# Editing an antibody Fv against archaeal ribonuclease P protein component 1

The target, ribonuclease P protein component 1 from Archaea: METMHMSWLARTLTVVGSPDPSLLGRSGVVVEESRNMLTIQNDAGQQRLAKNVIQFTIDGGEPIDGSQVCQRPEDRVQRKYRRN

The starting antibody Fv: VH: DVQLQESGPSLVKPSQTLSLTCSVTGDSMTGVEWSWIRKFPGNRLEYMGFVILETHTKYNPSLKSRISITRDTSKNQYYLDLNSVTTEDTATYYCANDQRGYWGQGTLVTVSA VL: DIVLTQSPATLSVTPGNSVSLSCRASQSVYQALHWYQQKSHESPRLLIKYVSQSVSGIPSRFSGSGSGTDFTLSINSVETEDFGMYFCQQSVQAIPTFGGGTKLEIK

This is the structural model for those sequences.
Amino acid sequence: METMHMSWLARTLTVVGSPDPSLLGRSGVVVEESRNMLTIQNDAGQQRLAKNVIQFTIDGGEPIDGSQVCQRPEDRVQRKYRRN
Amino acid sequence: DVQLQESGPSLVKPSQTLSLTCSVTGDSMTGVEWSWIRKFPGNRLEYMGFVILETHTKYNPSLKSRISITRDTSKNQYYLDLNSVTTEDTATYYCANDQRGYWGQGTLVTVSA
Amino acid sequence: DIVLTQSPATLSVTPGNSVSLSCRASQSVYQALHWYQQKSHESPRLLIKYVSQSVSGIPSRFSGSGSGTDFTLSINSVETEDFGMYFCQQSVQAIPTFGGGTKLEIK
């Protein structure tokens, strides 16, 4: 929940679940986010990931279901944090 | 193919810093995380931490501020520094890209007076 | 932290028989569950990644299944070179953790 409201830029993303096996284990530093896509960078270069087909973590936090965060980053981050 | 090799001392005195080097050959490693993992006597494995790119590191909280993992891409090497060691840090230390199944041979480090 | 509980702790088997090793997580690890073999004085050897994905060079008699919190490594027709320790590992958290291991030994 908290992580869903944070900027993910410059944080480490790891794919921990997907119906597409080729996406499992992809990891890198987030360099760009749009409504439906995340771009990560690692030693192999940049890769674009569709949010709606992955469950992922940011900095090893609680997993996020990417299908629930298909929104522009400004819309996602402006929601107020409610719990500690 | 890809080969990882640990190097460093096999004996370290308590309170000193344990410093190890991992040399990577055969590929620049296309994996995203360069890791240190250790095995204690009694078959317990502990993931110590990793570095991704030169500036992003994550460390096992159990090691708190004692651990540092750094990388020199010009030498295709990365390093472990573990400060203030005790006899409980005696273990076999591995460098690894565990997601791709590449592991070094391991180096036994004994911490003893 | 996610705790991985492996059972049984020790499994005695006659070569040629098939076995299943269990790994249970204290909370969902999604598909980020992996299996390793480690023989005495050797480095860990990745057997299965992401629950059920094969790894190059690993015999087809090794297979994995499960989801969420309950996972199984199956070895069909155990061979003498298969005896040793088996560990599961989760990579959901920033720092992965390993299970306590199952020792596979000759009966």

The site lay largely on the target's strands and adjoining loops. In the starting complex, the light chain covered a mostly nonpolar patch formed by Val16, Leu24 and Pro63, and hydrogen-bonded to the backbone nearby. The heavy chain sat over target Val29 and the Asn42–Asp43 loop, reaching Ala10 and Asp59 as well.

Residues are numbered sequentially along each chain, not by an antibody convention. Every structure and binding outcome here was predicted, with no affinity measurement behind it.

## Trial 1: heavy-chain G31V + L53Q

Heavy-chain G31V + L53Q ranked far lower than the starting design. Gly31 in CDR-H1 had only grazed target Asp43, while Leu53 in CDR-H2 had packed against target Val29 and Asn42. A polar glutamine may have suited Val29 poorly, or a branched valine may have strained its loop, but the variant could not be placed reliably enough to tell.

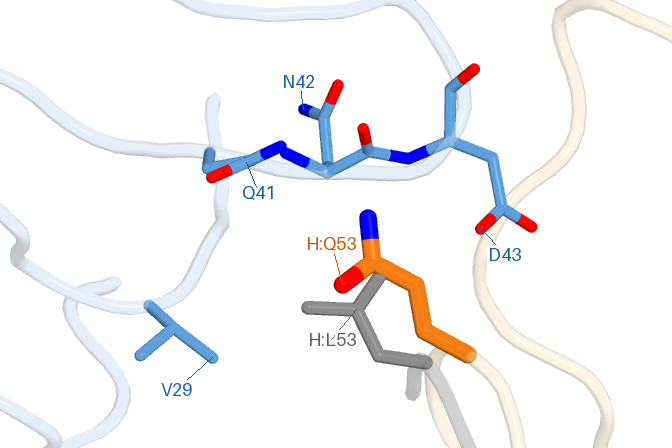
Heavy-chain L53Q laid onto the earlier pose near target Val29, Gln41, Asn42 and Asp43, with the old side chain gray, the new one orange and the target blue. The close-ups each come from a single predicted structure, whose polar contacts are dashed; the discussion ignores those that don't recur across predictions.

## Trial 2: heavy-chain M29V + light-chain Y30F

Predicted affinity fell with heavy-chain M29V + light-chain Y30F. Light-chain Phe30 in CDR-L1 lay against target Val16, Gln55 and Pro63 just as the tyrosine had, and heavy-chain Val29 brushed target Asp43 as the methionine had. These unchanged contacts did not explain the decline, and the starting design remained the current lead.

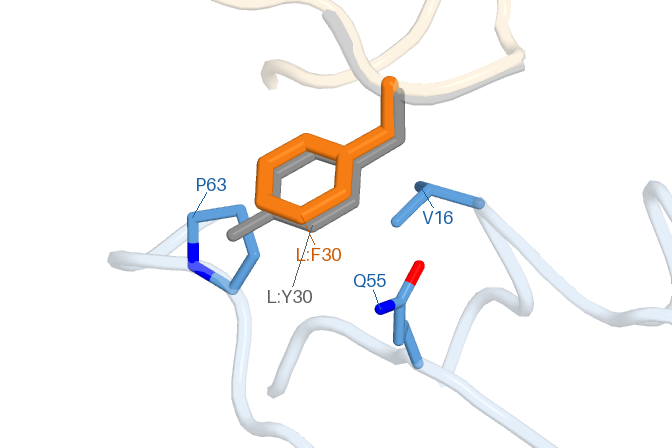
Light-chain Y30F beside target Val16, Gln55 and Pro63.

## Trial 3: heavy-chain G31Y + H56R + light-chain Y30I

Heavy-chain G31Y + H56R + light-chain Y30I was predicted to bind better and became the current lead. Where glycine had offered almost nothing, heavy-chain Tyr31 spread across target Val29, Gln41, Asn42 and Asp43. Its backbone hydrogen-bonded to Asp43, as did that of neighboring Thr30. Heavy-chain Arg56 kept the histidine's hydrogen bond to the target Ala10 backbone, though not its packing on Val29. Light-chain Ile30 retained the tyrosine's partners, Val16, Gln55 and Pro63.

Elsewhere, light-chain Gln31 picked up target Gly17 and light-chain Ala94 picked up Gly60, while heavy-chain Val32 lost its packing and Trp34 its bond to Asp43. The broad footprint of Tyr31 was a plausible source of the gain, although the three edits could not be separated.

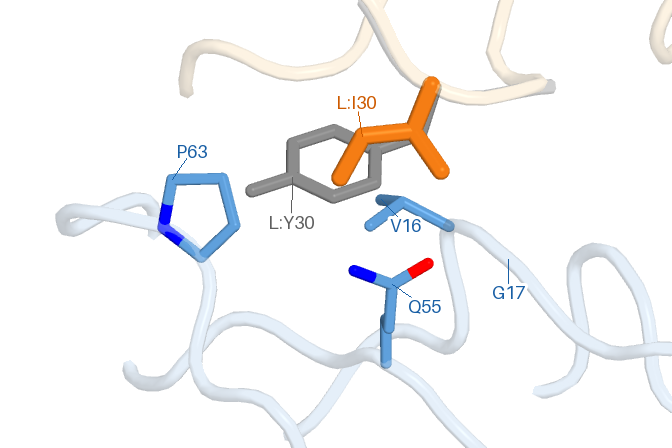
Light-chain Y30I beside target Val16, Gly17, Gln55 and Pro63.

## Trial 4: light-chain I30A + A32S

The light-chain pair I30A + A32S was far inferior by the score, and no dependable pose emerged. In the current lead, both of these CDR-L1 residues rested on target Val16, with Ile30 also covering Gln55 and Pro63. Shortening one and adding a hydroxyl to the other probably left that nonpolar surface poorly covered.

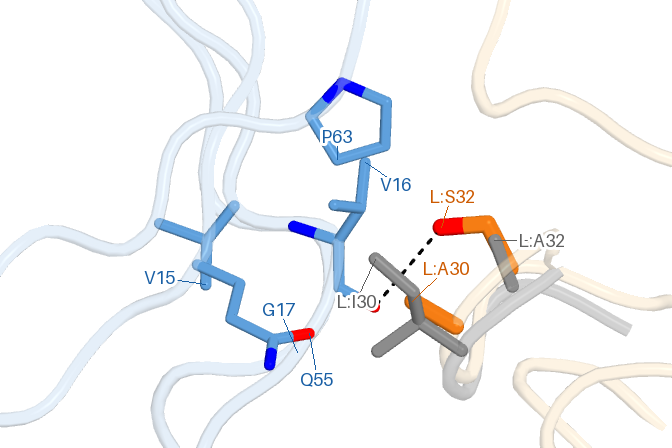
Light-chain I30A + A32S near target Val15, Val16, Gly17, Gln55 and Pro63.

## Trial 5: heavy-chain Y31S + light-chain S91T

With heavy-chain Y31S + light-chain S91T, the design ranked lower. Heavy-chain Ser31 still made a hydrogen bond to target Asp43, but the ring's packing from Val29 to Asp43 was gone, along with the backbone bond from heavy-chain Thr30. In CDR-L3, Thr91 gave up the serine's faint contact with target Val16. A small polar residue seemed a poor substitute for the tyrosine's surface.

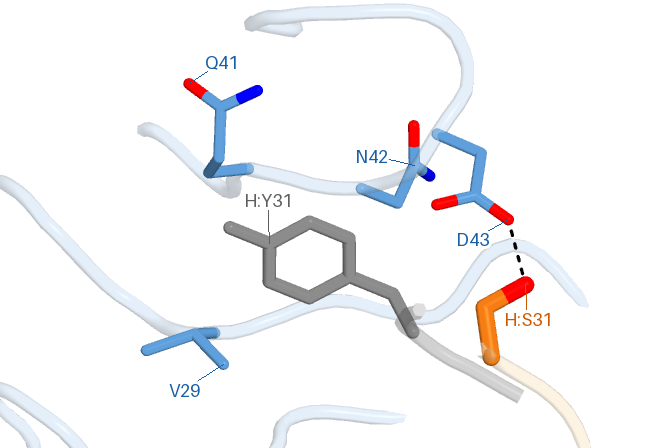
Heavy-chain Y31S near target Val29, Gln41, Asn42 and Asp43.

## Trial 6: heavy-chain E33K + light-chain V51A

Predicted affinity rose with heavy-chain E33K + light-chain V51A, and both edits were carried forward in the current lead. Neither position, in CDR-H1 and CDR-L2 respectively, made steady contact with the target before or after. The one addition was light-chain Gln53 packing on target Leu24. Reversing a charge may have favored approach to a site containing Asp43 and Asp59, or the smaller alanine may have let CDR-L2 settle, but the contacts established neither.

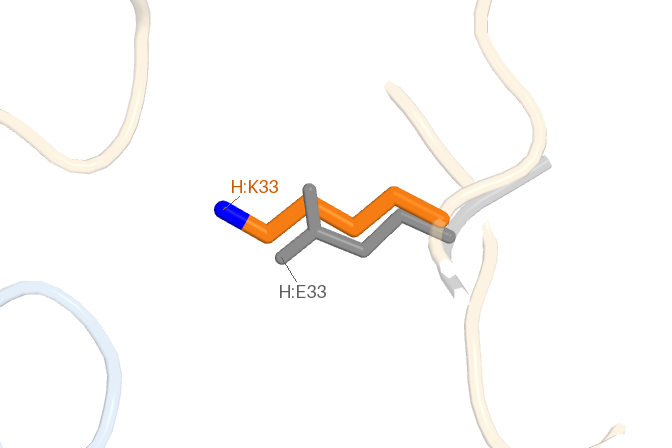
Heavy-chain E33K, with no target residue close enough to be drawn.

## Trial 7: heavy-chain T30G + light-chain A32N + V92T

Heavy-chain T30G + light-chain A32N + V92T was predicted to bind much worse. The Fv adopted another pose, in which light-chain Asn32 and Thr92 had left target Val16 and merely skimmed the stretch from Ala44 to Gln46. Heavy-chain Gly30 lay by target Leu9, without the threonine's backbone bond to Asp43. Two polar replacements against a valine, plus a more flexible CDR-H1, could have loosened both sides of the interface.

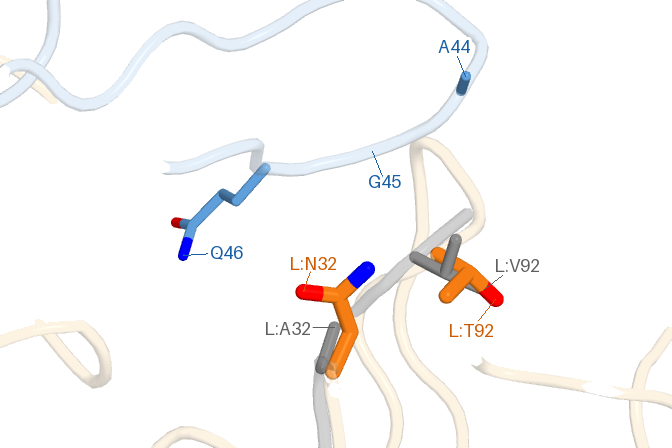
Light-chain V92T + A32N near target Ala44, Gly45 and Gln46, with the old binder laid onto the new pose.

## Trial 8: heavy-chain R56N + light-chain I30Y

The combination of heavy-chain R56N + light-chain I30Y ranked far below the current lead. Heavy-chain Asn56 lost the bond to the target Ala10 backbone and only grazed Thr12 and Asp59, perhaps for lack of reach. Light-chain Tyr30 kept the isoleucine's partners, yet light-chain Gln31 came off target Gly17 and light-chain Gln53 off Leu24. Heavy-chain Leu53 also left target Val29.

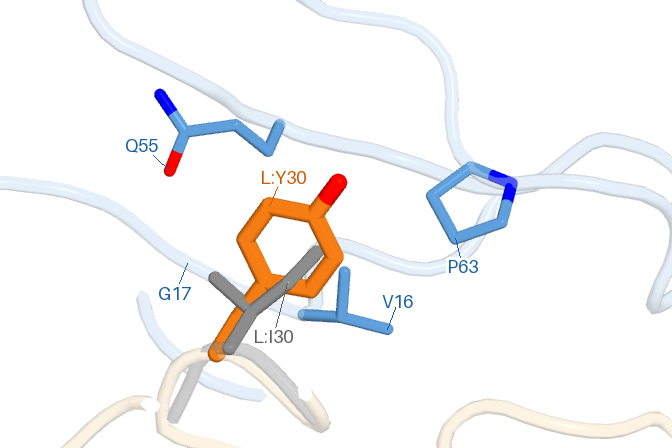
Light-chain I30Y beside target Val16, Gly17, Gln55 and Pro63.

## Trial 9: heavy-chain Y31F + I52K

Heavy-chain Y31F + I52K brought a steep fall in predicted affinity. Phe31 retained only a glancing contact with target Asp43, and Lys52 in CDR-H2 just reached Thr12, where the isoleucine had no steady partner. Heavy-chain Met29 and Thr30 lost Asp43, and Leu53 lost target Val29. The tyrosine hydroxyl may have mattered, but a charge introduced near Val29 could equally have unseated these loops.

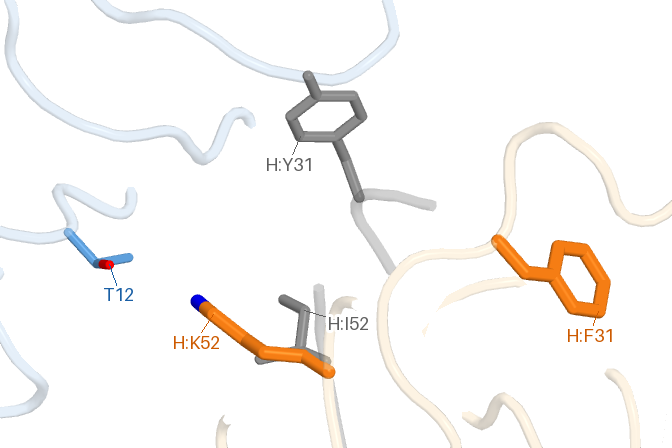
Heavy-chain Y31F + I52K near target Thr12, with the old binder laid onto the new pose.

## Trial 10: heavy-chain R56N + light-chain V29I

Heavy-chain R56N + light-chain V29I was markedly inferior by the score. The light-chain edit changed little, since either residue only brushed target Val16. Heavy-chain Asn56 had no stable partner, and both the bond to target Ala10 and the packing of heavy-chain Leu53 on target Val29 disappeared. The same losses had appeared in trial 8 with a different accompanying edit, which made the asparagine the likelier cause.

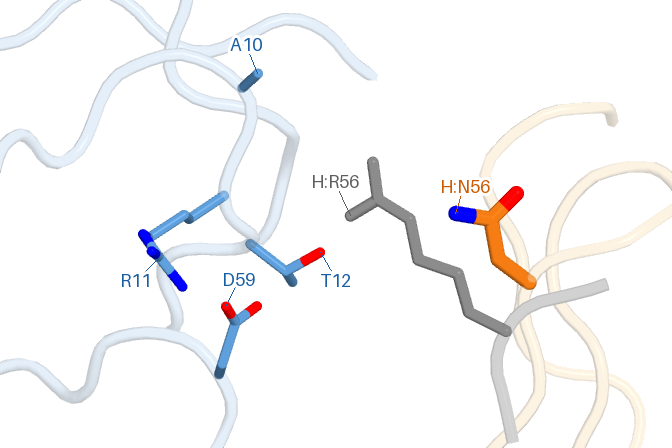
Heavy-chain R56N near target Ala10, Arg11, Thr12 and Asp59.

## Trial 11: heavy-chain Y31G + light-chain I30Y + A94S

After heavy-chain Y31G + light-chain I30Y + A94S, the design ranked much lower. The light chain held its place, with Tyr30 on the usual patch, Ser94 still on target Gly60, and Ala32 gaining a backbone bond to Val16. Heavy-chain Gly31, however, made no lasting contact, while heavy-chain Met29 and Thr30 lost target Asp43 and Leu53 lost Val29. This suggested that Tyr31 also helped hold its neighbors against the target.

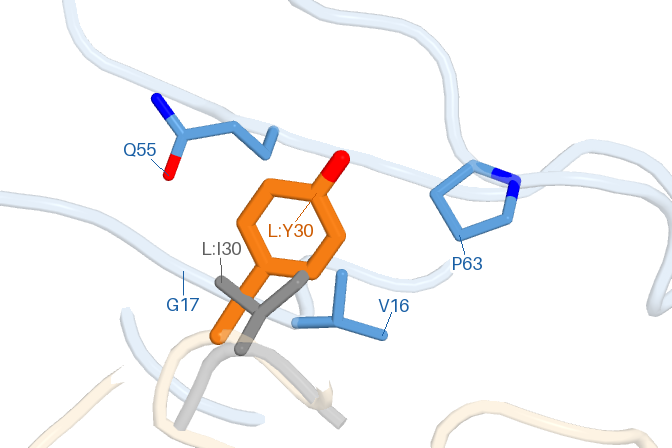
Light-chain I30Y next to target Val16, Gly17, Gln55 and Pro63.

## Trial 12: heavy-chain R56Y + light-chain Q31T

Heavy-chain R56Y + light-chain Q31T was predicted to bind far worse, and its placement on the target was uncertain. In the current lead, heavy-chain Arg56 bonded to the target Ala10 backbone. Light-chain Gln31 paired backbone to backbone with Val16, bonded to the Ser18 backbone and packed on Gly17 and Leu24. A short, branched threonine might not have spanned those contacts, and a rigid tyrosine might have fitted poorly by Ala10.

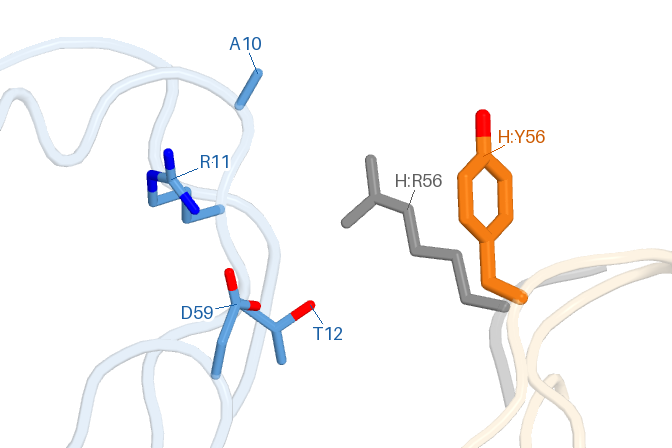
Heavy-chain R56Y laid onto the earlier pose near target Ala10, Arg11, Thr12 and Asp59.

## Trial 13: heavy-chain T30S + Y31M

Predicted affinity dropped sharply with heavy-chain T30S + Y31M. Both new residues made only marginal contact with target Asp43. Their backbone bonds to it were lost, as were the tyrosine's broad packing and the contact from heavy-chain Met29. Although serine and methionine can form the same backbone bonds, these side chains apparently did not position the loop to do so.

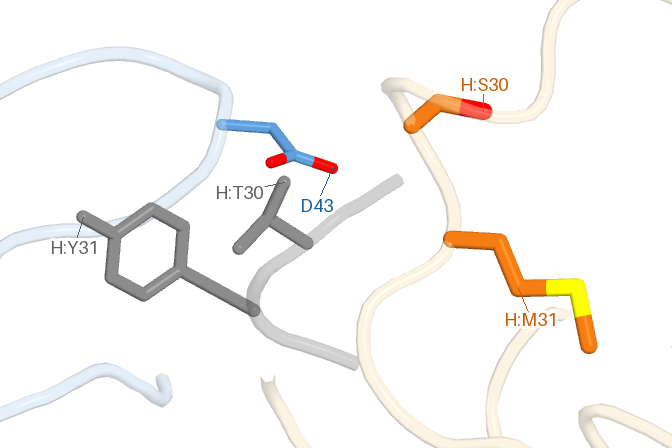
Heavy-chain Y31M + T30S near target Asp43, with the old binder laid onto the new pose.

## Trial 14: heavy-chain Y31F + R56T + light-chain Y50R

Heavy-chain Y31F + R56T + light-chain Y50R ranked lower than the current lead. The binder shifted to a different pose, with heavy-chain Thr56 packing on target Val31 and bonding to its backbone in place of Ala10. Heavy-chain Phe31 had no steady contact. Nor did light-chain Arg50 in CDR-L2, where tyrosine had lain on target Leu24 and Gly25, a surface probably better suited to a ring than a charge.

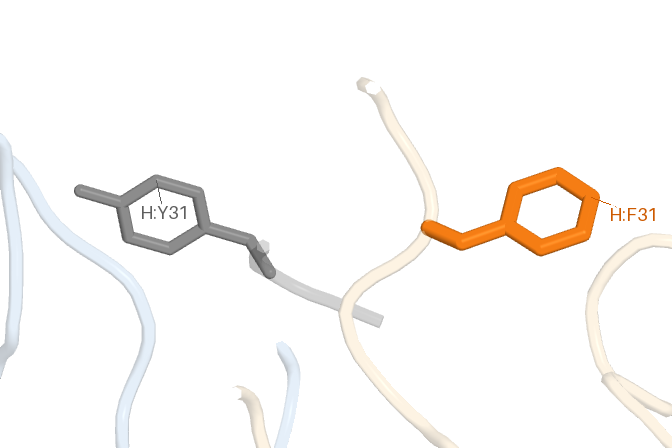
Heavy-chain Y31F, with the old binder laid onto the new pose and no target residue close enough to be drawn.

## Trial 15: heavy-chain M29R + Y31L

The score put heavy-chain M29R + Y31L far behind, with no trustworthy model of the complex. Met29 had packed against target Asp43, so an arginine there might have looked complementary, but nothing supported a salt bridge. The charge may have disturbed CDR-H1, and leucine lacked the flat face with which Tyr31 had covered target Val29 and the adjacent loop.

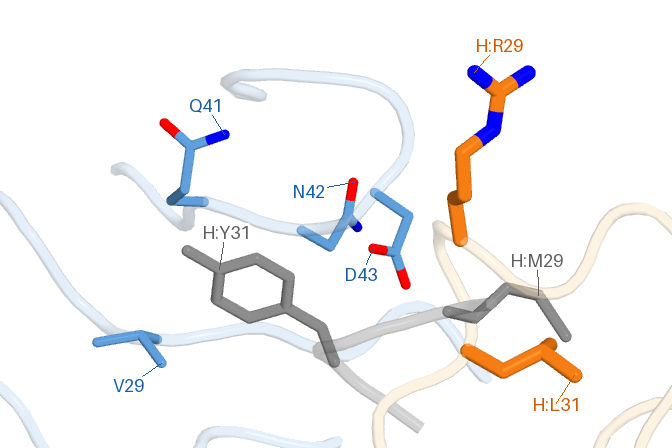
Heavy-chain Y31L + M29R laid onto the earlier pose near target Val29, Gln41, Asn42 and Asp43.

## Trial 16: heavy-chain Y31H + light-chain Y50G

Heavy-chain Y31H + light-chain Y50G was predicted to bind considerably worse. The edits replaced a packing tyrosine on each side of the interface, and no convincing pose remained. Histidine offered a smaller, more polar ring to target Val29, while glycine left no side chain to cover Leu24 and Gly25. Either could have been responsible.

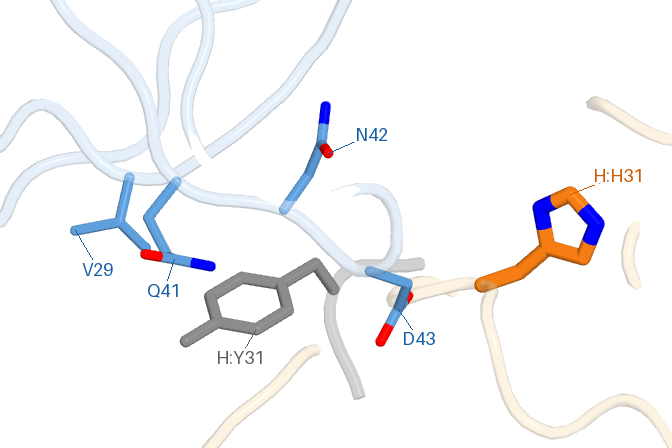
Heavy-chain Y31H laid onto the earlier pose near target Val29, Gln41, Asn42 and Asp43.

## Trial 17: light-chain Y50F + S91F

Light-chain Y50F + S91F ranked far lower, and the binding pose was unresolved. Phe50 preserved the ring that had rested on target Leu24 and Gly25 but lacked its hydroxyl. Ser91 had only just reached target Val16, and a phenylalanine there may have crowded the CDR loops. The effects of the two edits could not be told apart.

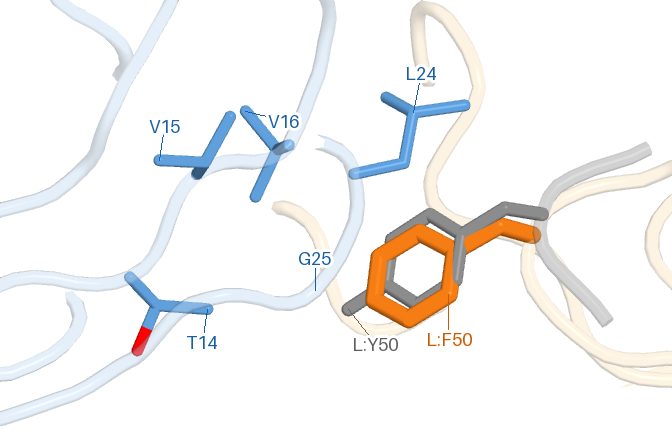
Light-chain Y50F near target Thr14, Val15, Val16, Leu24 and Gly25.

## Trial 18: heavy-chain I52F + light-chain Q93N

Heavy-chain I52F + light-chain Q93N ranked higher and became the current lead. Heavy-chain Phe52 packed on target Val29, which the isoleucine had not steadily reached, while heavy-chain Leu53 gave up that contact and Met29 left target Asp43. Light-chain Asn93 grazed target Gly60 much as the glutamine had. An aromatic face against the valine was the more likely benefit, though it was not tested alone.

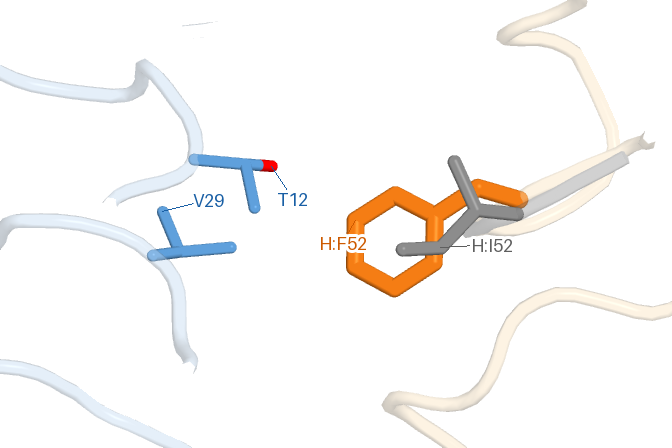
Heavy-chain I52F beside target Thr12 and Val29.

## The best design and what this target wants

The design from trial 18 was the best overall and ranked far higher than the start, with a confidently predicted interface. It carried heavy-chain G31Y + E33K + I52F + H56R and light-chain Y30I + V51A + Q93N.

Its sequence: VH: DVQLQESGPSLVKPSQTLSLTCSVTGDSMTYVKWSWIRKFPGNRLEYMGFVFLETRTKYNPSLKSRISITRDTSKNQYYLDLNSVTTEDTATYYCANDQRGYWGQGTLVTVSA VL: DIVLTQSPATLSVTPGNSVSLSCRASQSVIQALHWYQQKSHESPRLLIKYASQSVSGIPSRFSGSGSGTDFTLSINSVETEDFGMYFCQQSVNAIPTFGGGTKLEIK

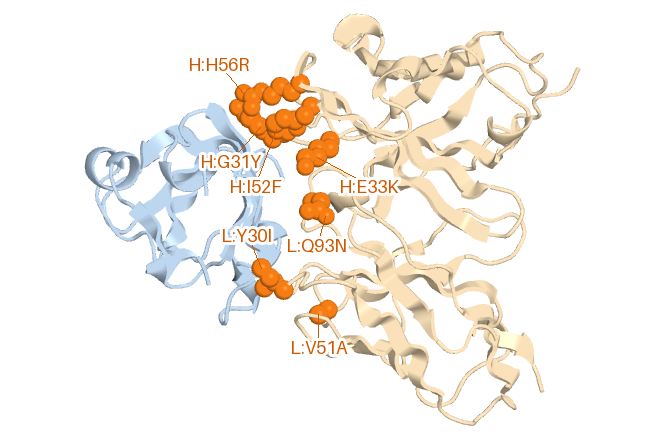
The whole final complex, with the target pale blue, the binder pale orange and the side chains that differ from the start as orange spheres.

On the heavy-chain side, the predictions favored aromatic cover for target Val29, supplied by Tyr31 and Phe52, and backbone hydrogen bonds from Thr30 and Tyr31 to target Asp43. Every variant that replaced Tyr31 ranked lower, even with phenylalanine, although each carried other edits. Heavy-chain position 56 appeared to need a donor able to reach the target Ala10 backbone, as histidine and arginine did. Lys33 accompanied a gain without a steady contact.

On the light-chain side, they favored nonpolar packing around target Val16 from Ile30, Ala32 and Val92. Gln31 supplied hydrogen bonds to the backbone of target Val16 and Ser18, Tyr50 and Gln53 covered Leu24, Gln53 bonded to the Pro21 backbone, and Ala94 paired with the Gly60 backbone.

With the caution that edits were always tested together, the predictions argued against polar replacements facing target Val16, asparagine at heavy-chain 56, a positive charge at heavy-chain 29 or 52, extra bulk at light-chain 91, and giving up either heavy-chain Tyr31 or light-chain Tyr50.